Designing a nanobody against a STAS/SEC14 domain protein

The site on this STAS/SEC14 domain-containing protein from Aquaspirillaceae posed a mixed chemical problem. A binder had to cover nonpolar side chains on helices and loops while accommodating acidic residues and the hydrogen-bonding backbone of a strand.

Target sequence: MISIQHRPYGLDVALFGTFTVDDFRAFETAVLAHAGQEGGVNVLLNLTGLLDFTVDMVLEELRFIREHQQDFGRVAIVSPEGWVSLAAHIAGLLSHTNSEYFDTPEDALTWVSGQ

Starting nanobody: QVQLVETGGGLVQAGGSLRLSCAASGRTFDSLLMAWFRQAPGTEREFVALILPIGFTQYADSVKGRFVISRDNDKNMAYLQMNSLKSEDTAIYYCGASGRFRPNRPYRPEAYEYWGQGTQVTVSS

Predicted starting complex, target first:
Amino acid sequence: MISIQHRPYGLDVALFGTFTVDDFRAFETAVLAHAGQEGGVNVLLNLTGLLDFTVDMVLEELRFIREHQQDFGRVAIVSPEGWVSLAAHIAGLLSHTNSEYFDTPEDALTWVSGQ
Amino acid sequence: QVQLVETGGGLVQAGGSLRLSCAASGRTFDSLLMAWFRQAPGTEREFVALILPIGFTQYADSVKGRFVISRDNDKNMAYLQMNSLKSEDTAIYYCGASGRFRPNRPYRPEAYEYWGQGTQVTVSS
């Protein structure tokens, strides 16, 4: 499941329960609504409620991010403990993403909104 | 709607190597998390290794540095290269698959929807 709110800084995104292809399509749509915005769209990505994801979306998600790296500004990620190694692996596959990992939503918000 | 068939088991001396193969059919292989489990007599199925389509892997501590999981998406195959084998590696090895990945609990057999019939690996002293 996904929650997306539009904020002054960009997108406030929370994933929780199972992250599916349909949830990924909703995220895709929200990012593309900011296509062509100078500096890209900033994203706060809160993963703390996330339990699992469907494997079928993984390669499509990676391709979308690679093709649209210029559409992302700062990406602040709040990651649960068990997801750190997967998150690091994905970040290693993405050479031009301005992303940072945070333990708390407060620190993530400060960074993503502060420039 | 996924069928899994393990091959490559056999008898090997301690310190030796063996490569297991798992052929998958039915569902798109790129939509599957692939894993290896093992079961010795009188024990529960034990996690060995997993691999996602993007190449992300995890290993049980008991096999880290000795075993290597890999996959060939073009051939719908997963592999387990087992090196420096020990007598405690003796077990039936099972290939498992799931359409879902649970990063907090990837080692539980209940997280996997599809299973092969298993292949026996025996490590002699």
């Amino acid at each position: 499941m996904i929650s997306i709110q539009h904020r002054p800084y960009g997108l406030d995104v929370a994933l929780f329960g199972t992250f599916t292809v349909d949830d990924f399509r909703a995220f895709e749509t929200a990012v593309l609504a900011h296509a062509g915005q100078e500096g890209g769209v900033n994203v706060l990505l809160n993963l703390t409620g996330l339990l699992d994801f469907t494997v079928d979306m993984v390669l499509e998600e990676l391709r979308f991010i690679r093709e649209h790296q210029q559409d992302f500004g700062r990406v602040a990620i709040v990651s649960p403990e068990g997801w750190v190694s997967l998150a690091a692996h994905i970040a290693g596959l993405l050479s031009h993403t301005n992303s940072e990992y945070f333990d708390t939503p407060e620190d993530a918000l400060t960074w993503v909104s502060g420039q | 709607q996924v069928q899994l068939v393990e091959t490559g088991g056999g008898l090997v001396q301690a310190g030796g190597s063996l490569r297991l193969s798992c052929a998958a059919s039915g569902r798109t292989f790129d939509s599957l998390l692939m894993a290896w489990f093992r079961q010795a007599p009188g024990t529960e199925r034990e996690f060995v290794a997993l691999i996602l389509p993007i190449g992300f892997t995890q290993y049980a501590d008991s096999v880290k540095g000795r075993f290597v999981i890999s996959r060939d998406n073009d051939k719908n195959m997963a592999y387990l290269q087992m090196n420096s084998l020990k007598s405690e590696d003796t077990a039936i090895y099972y290939c498992g698959a799931s359409g879902r990945f649970r990063p907090n609990r990837p080692y539980r057999p209940e997280a996997y929807e599809y299973w092969g019939q298993g292949t026996q690996v025996t490590v002699s002293s």

All structures and effects came from computed models and interface scores, not from experiment. Numbering is sequential along each chain rather than by an antibody scheme. Every replacement was made in the nanobody, and each variant was compared with the baseline, the best design up to that point.

1. The variant D30E/L32Y/P53Y/F56L altered CDR1 and CDR2. Binder Asp30 had touched target Leu59, Leu32 had grazed Val55, Pro53 had met both, and Phe56 had covered Ser85, Leu86 and His89. The combination was predicted to weaken binding greatly. No reliable complex emerged, leaving the cause unresolved.

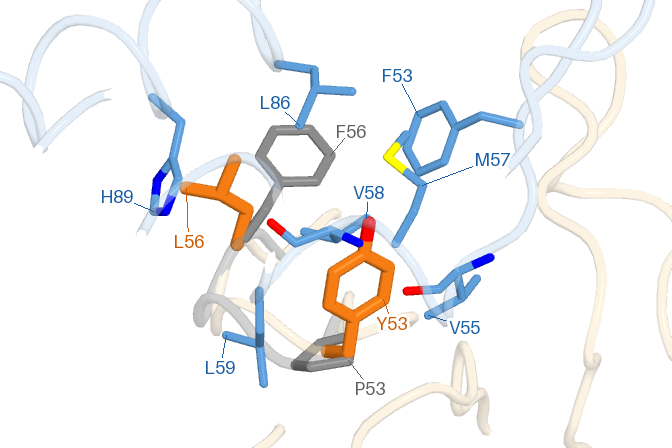
F56L and P53Y overlaid on the baseline pose near target Val55, Leu59 and His89, with old side chains gray, new ones orange and target residues blue. Dashes in these pictures mark polar contacts in a single prediction; the text goes by what most predictions agree on, which may be fewer bonds.

2. L33G/L52F replaced two binder leucines beside target Val55, of which only Leu52 packed firmly. The calculation disfavored it. Phe52 instead met target Phe53, Trp83 and Leu86, while CDR1 lost its contacts with Leu59 and Asp56. The larger ring may have shifted the nanobody's seating.

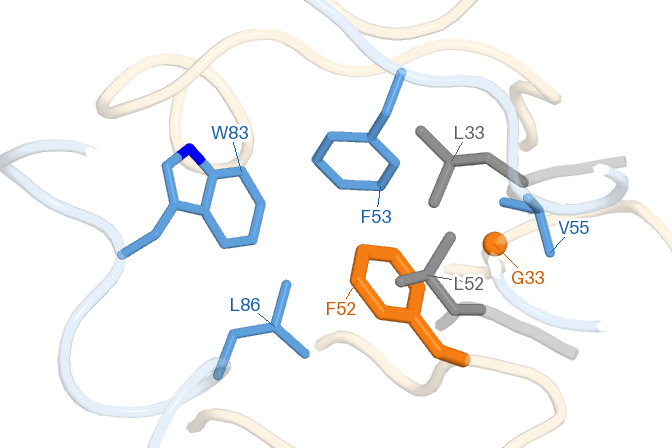
L52F and L33G near target Phe53, Val55, Trp83 and Leu86.

3. In S31R/L52I, the original binder residues had rested on target Asp56 and Val55, respectively. This variant was inferior by the score. Arg31 touched target Asp56 without forming a salt bridge, Ile52 merely brushed Leu86, and packing on Leu59 was lost. Branching near the backbone perhaps made isoleucine a poor substitute.

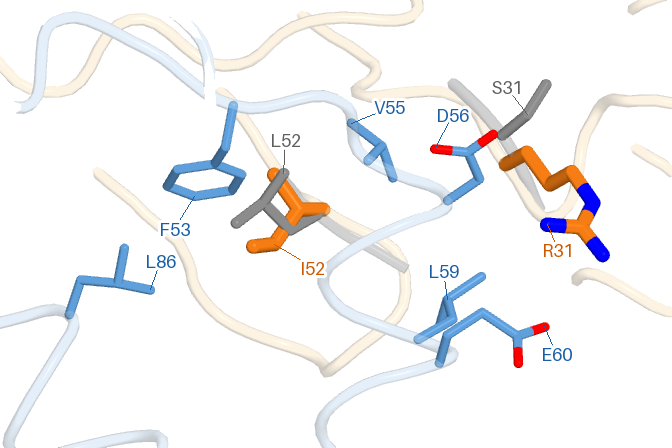
S31R and L52I near target Val55, Asp56 and Leu86.

4. S31L/F56L exchanged the binder's serine against target Asp56 and its ring against Ser85, Leu86 and His89. Predicted binding fell sharply. The pose was uncertain, but leucine offers an acid no hydrogen bond and might cover the helix less well than a ring.

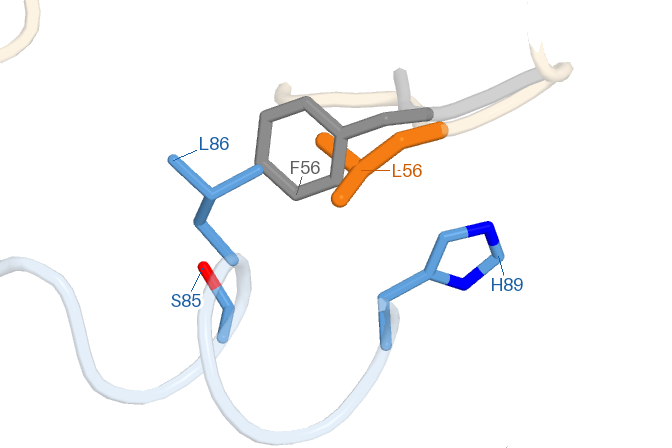
F56L near target Ser85, Leu86 and His89.

5. P53V/G99T/P103I/E113D spanned CDR2 and CDR3. Binder Pro53 had contacted target Val55 and Leu59, Gly99 had bonded to the Val55 backbone, Pro103 had touched Trp83, and Glu113 had no steady partner. The score was essentially unchanged, and the baseline stood. Val53 kept only target Leu59, and Thr99 preserved the backbone bond. Ile103, which has the amide hydrogen that proline lacks, bonded to the target's Leu51 backbone and packed more widely. Gains and losses may have canceled.

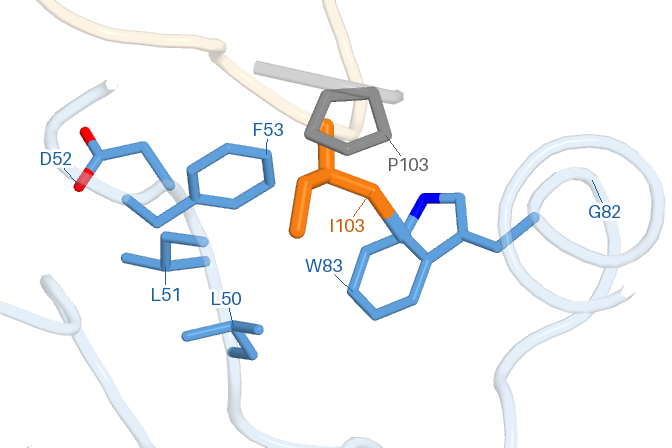
P103I near target Leu50, Leu51, Phe53 and Trp83.

6. P53V/F56S/R102L/P103L replaced the binder prolines on target Val55, Leu59 and Trp83, the ring beside His89, and an arginine paired with Asp52. It was strongly disfavored by the calculation. With no dependable pose, the simultaneous loss of aromatic surface and a salt bridge was only a plausible explanation.

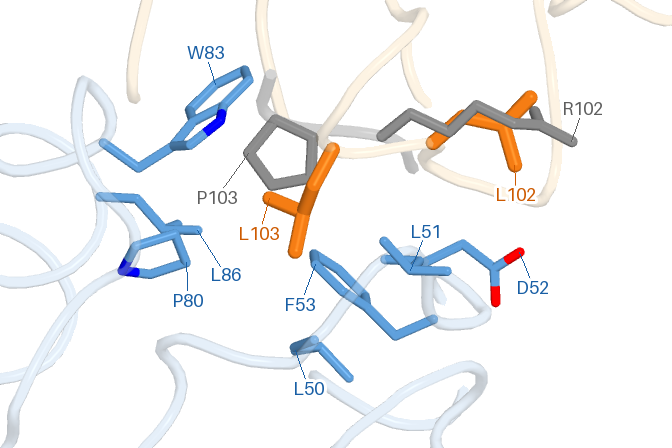
P103L and R102L near target Asp52, Phe53 and Trp83.

7. D30G/L32N/L33M/L52R changed binder Asp30, on target Leu59, and three leucines that brushed or packed against Val55. The variant was far inferior by the score. Its placement was unresolved, although burying arginine against a nonpolar patch would probably be costly.

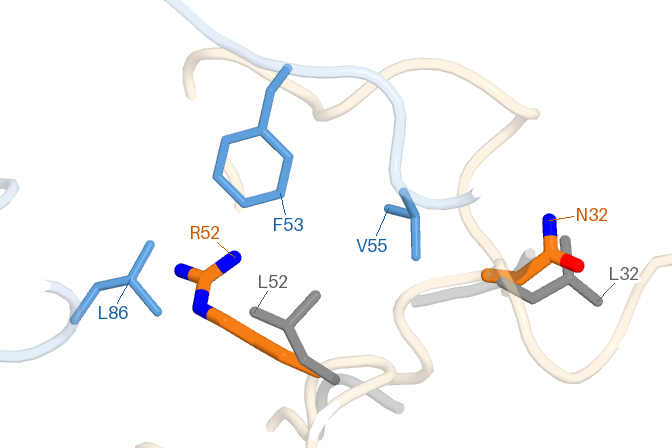
L52R and L32N overlaid on the baseline pose near target Phe53, Val55 and Leu86.

8. S31M/R100D replaced binder Ser31, beside target Asp56, and Arg100, which had hydrogen-bonded to Thr18 and paired with Asp52. The pair was predicted to weaken binding severely. No credible pose resulted, possibly because the new aspartate repelled target Asp52.

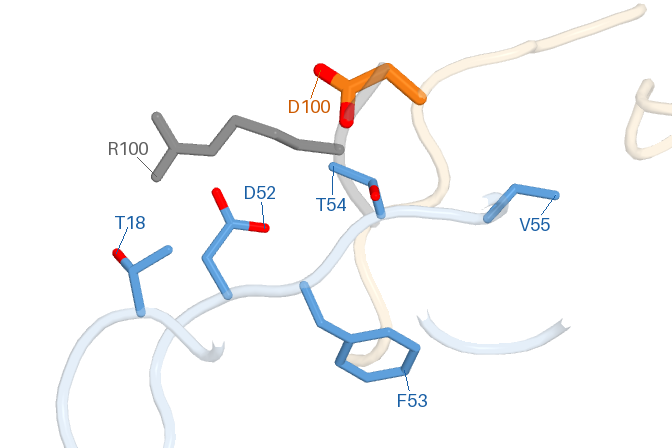
R100D near target Thr18 and Asp52.

9. In L52Q/G99N/F101M/N104I, binder Leu52 and Gly99 had engaged target Val55, and Asn104 had skimmed Gly82 and Trp83. Binder Phe101 had bonded to the target's Phe53 backbone and packed against Phe53 and Leu86. The calculation heavily disfavored the set. The complex was poorly defined, perhaps because nonpolar packing was disturbed in two loops at once.

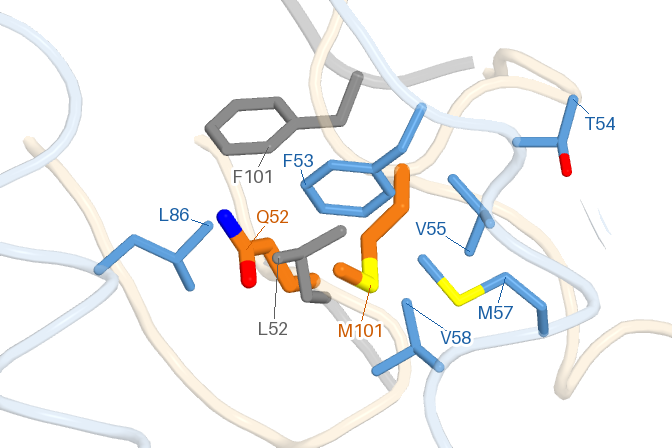
F101M and L52Q overlaid on the baseline pose near target Phe53, Val55 and Leu86.

10. I54V/P103A altered binder Ile54, which had touched target Val58 and His89, and Pro103, on Trp83. Weaker binding was predicted. Val54 kept its backbone bond to target His89 and reached Leu62 and Leu93, while Ala103 bonded to the Leu51 backbone. Binder Asp30 left target Leu59, but the contacts gave no clear explanation.

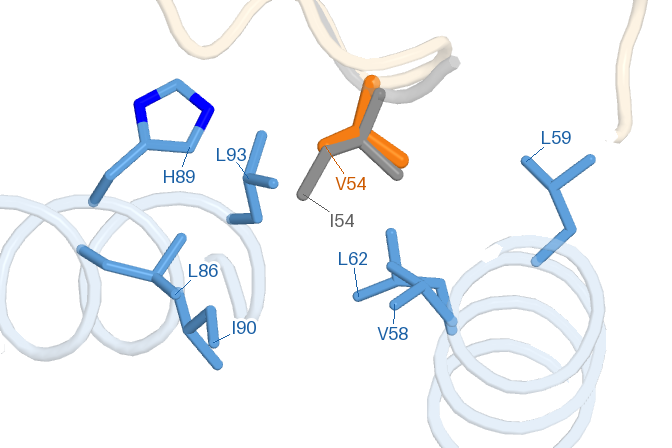
I54V near target Val58, Leu62, His89 and Leu93.

11. S31D/G55A/F56L/S98H changed the binder's contacts with target Asp56 (Ser31) and the His89 helix (Phe56), along with light touches on His89 (Gly55) and Val55 (Ser98). By the score it was greatly inferior. No trustworthy pose was found; an acid facing target Asp56 and the missing ring were both suspects.

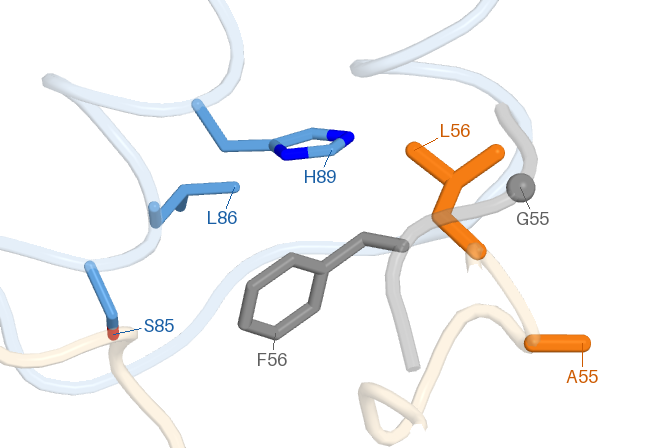
F56L and G55A near target Ser85, Leu86 and His89.

12. F56M/R100L replaced the binder's ring on target Ser85, Leu86 and His89 and its arginine at Thr18 and Asp52. A large loss of binding was predicted. The pose was again uncertain, though methionine lacks a flat face and leucine cannot hydrogen-bond through its side chain.

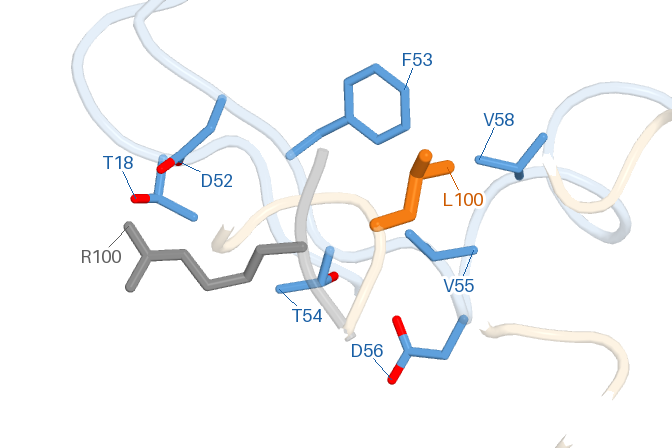
R100L overlaid on the baseline pose near target Thr18 and Asp52.

13. I54S/R100H changed the binder's isoleucine at target Val58 and His89 and the same arginine at Thr18 and Asp52. The calculation favored this variant, which became the baseline. His100 hydrogen-bonded to target Asp52, while Ser54 only grazed Val58, Leu59 and Leu62. Binder Phe56 moved from target Ser85 and Leu86 toward Ala88, and binder Gln58 bonded to Ser85. Less bulk may have let CDR2 resettle, but neither replacement was tested alone.

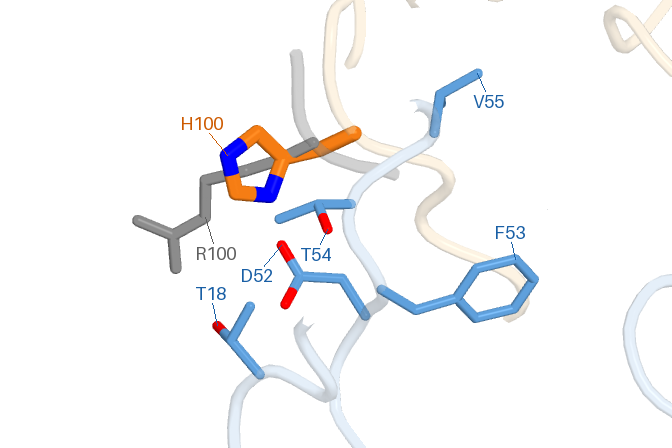
R100H near target Thr18, Asp52 and Thr54.

14. P103M/R105G replaced binder Pro103, now against target Trp83 and Leu86, and Arg105, which had no persistent contact. It was predicted to strengthen binding and was carried forward. Met103 spread across target Leu50 through Phe53 as well as Trp83 and Leu86, and bonded to the Leu51 backbone. That reach plausibly outweighed a lost bond between binder Tyr107 and target Ser85, although Gly105 may also have helped.

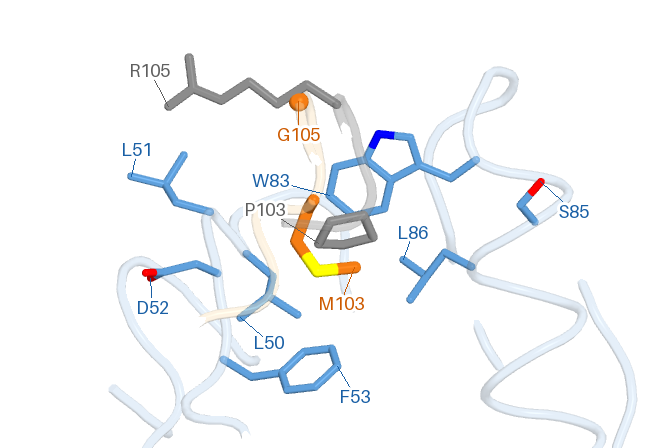
P103M and R105G near target Leu50, Leu51, Phe53 and Trp83.

15. In D30N/P53V/G99S/Y107G, binder Asp30 had touched target Leu59, Pro53 had met Val55 and Leu59, Gly99 had bonded to the Val55 backbone, and Tyr107 had brushed Ser85. The variant was superior by the score and became the baseline. Asn30 and Ser99 kept those contacts, Gly107 made none, and Val53 packed on target Val58 and Leu59. Binder Ser54 gained target Leu62 and a hydrogen bond to His89, and Phe56 reached Trp83. A better CDR2 fit seemed to offset the lost bond between binder His100 and target Asp52.

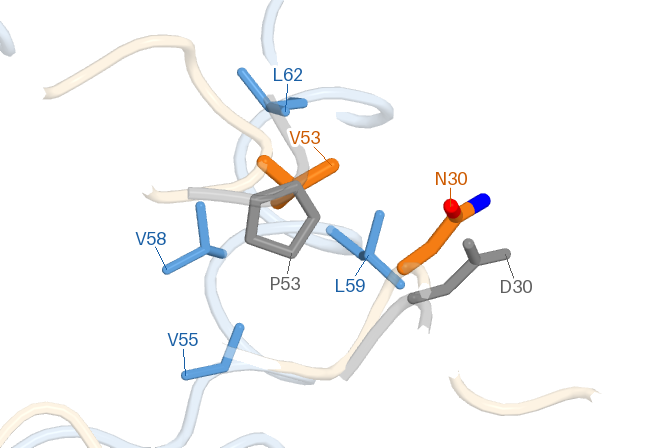
P53V and D30N near target Val55, Val58 and Leu59.

16. S54F/F56Y altered binder Ser54, at target Leu62 and His89, and Phe56, across Trp83, Ser85, Leu86 and His89. It was strongly disfavored by the calculation. Phe54 packed widely between the target helices, and Tyr56 bonded to Ser85. However, binder Asn30, Leu52 and Val53 lost target Leu59, Phe53 and Val58, respectively, suggesting that added bulk displaced neighboring contacts.

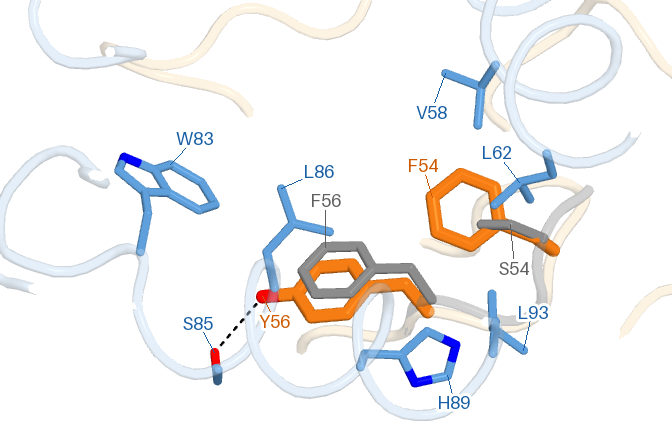
S54F and F56Y near target Leu62, Ser85 and His89.

17. V53Y/G55R replaced binder Val53, on target Val58 and Leu59, and Gly55, at the edge of His89. The variant was predicted to weaken binding. Tyr53 traded target Leu59 for Leu62 and bonded to His89, while binder Ser54 lost its contact with Leu62 and its bond to His89. Arg55 stayed peripheral. The tyrosine apparently competed with its own neighbor.

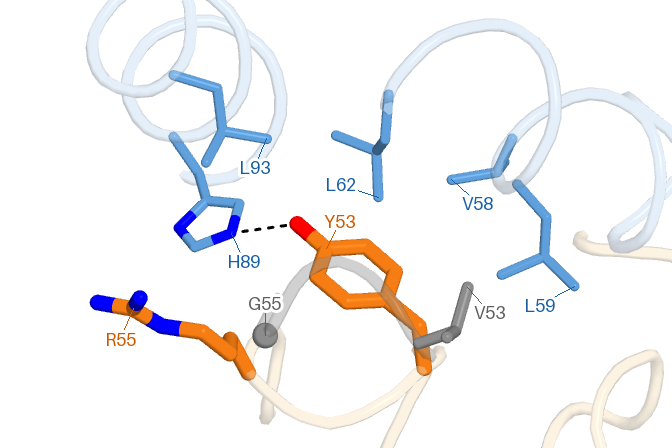
V53Y and G55R near target Val58, Leu62 and His89.

18. S54L/R102K changed the binder's serine at target Leu62 and His89 and its arginine paired with Asp52. The score placed it far below the baseline. Lys102 preserved the salt bridge, and Leu54 touched target Val58, Leu62 and Leu93. The same three neighboring contacts vanished as in variant 16, again implicating bulk at binder position 54.

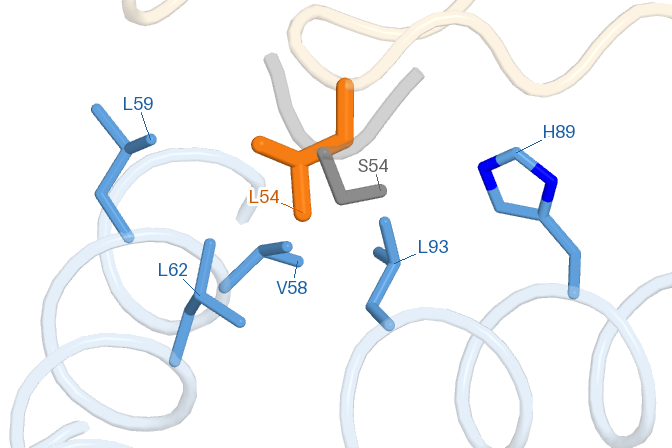
S54L near target Val58, Leu62, His89 and Leu93.

19. S54F/M103I replaced that serine and binder Met103, which lay against target Leu50, Leu51, Phe53, Pro80 and Trp83. Much weaker binding was predicted. Ile103 kept the target Leu51 backbone bond but lost Pro80 and a hydrogen bond to Trp83. Phe54 made no bond to target His89, and the same three neighboring contacts disappeared. Crowding at position 54 was the likelier cause, since Ile103 had been tolerated in variant 5.

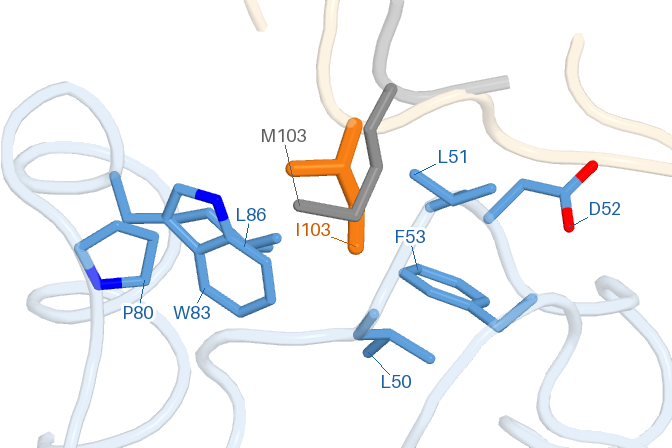
M103I near target Leu51, Phe53, Pro80 and Trp83.

The best design was variant 15, which accumulated D30N/P53V/I54S/G99S/R100H/P103M/R105G/Y107G. It was far superior to the start by the score, and its interface was modeled with confidence.

Final nanobody: QVQLVETGGGLVQAGGSLRLSCAASGRTFNSLLMAWFRQAPGTEREFVALILVSGFTQYADSVKGRFVISRDNDKNMAYLQMNSLKSEDTAIYYCGASSHFRMNGPGRPEAYEYWGQGTQVTVSS

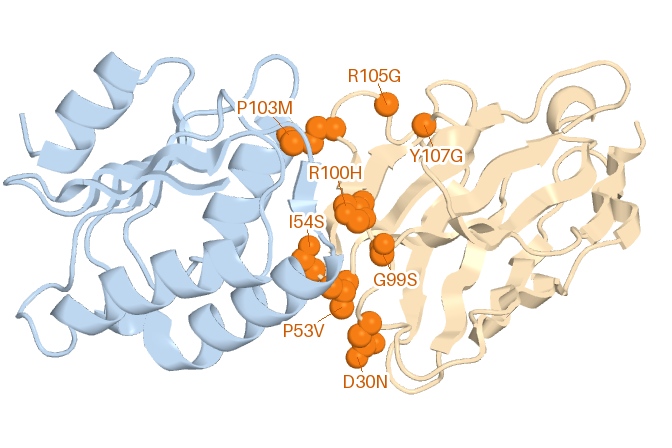
The whole final complex, with the target pale blue, the binder pale orange and side chains differing from the start shown as orange spheres.

The predictions favored a CDR3 that made backbone bonds from binder positions 99, 101 and 103 to target Val55, Phe53 and Leu51. Its preferred side chains were aromatic Phe101 on target Phe53 and Trp83, positive Arg102 at Asp52, a long, flexible Met103 reaching toward Leu50 and Pro80, and polar His100 beside Thr54.

In CDR2, they favored nonpolar Leu52 on target Phe53 and Val55, compact Val53 on Val58 and Leu59, small, polar Ser54 at His89, and aromatic Phe56 across Trp83, Ser85, Leu86 and His89. In CDR1, Asn30 and Ser31 supplied modest contacts with target Leu59 and Asp56.

The calculations argued against large side chains at binder positions 53 and 54, acidic or aliphatic ones at 100, and replacing Leu52 or Phe56. Because every variant combined replacements, these preferences remained inferences. Added contacts at one position were a poor guide when neighboring residues lost theirs.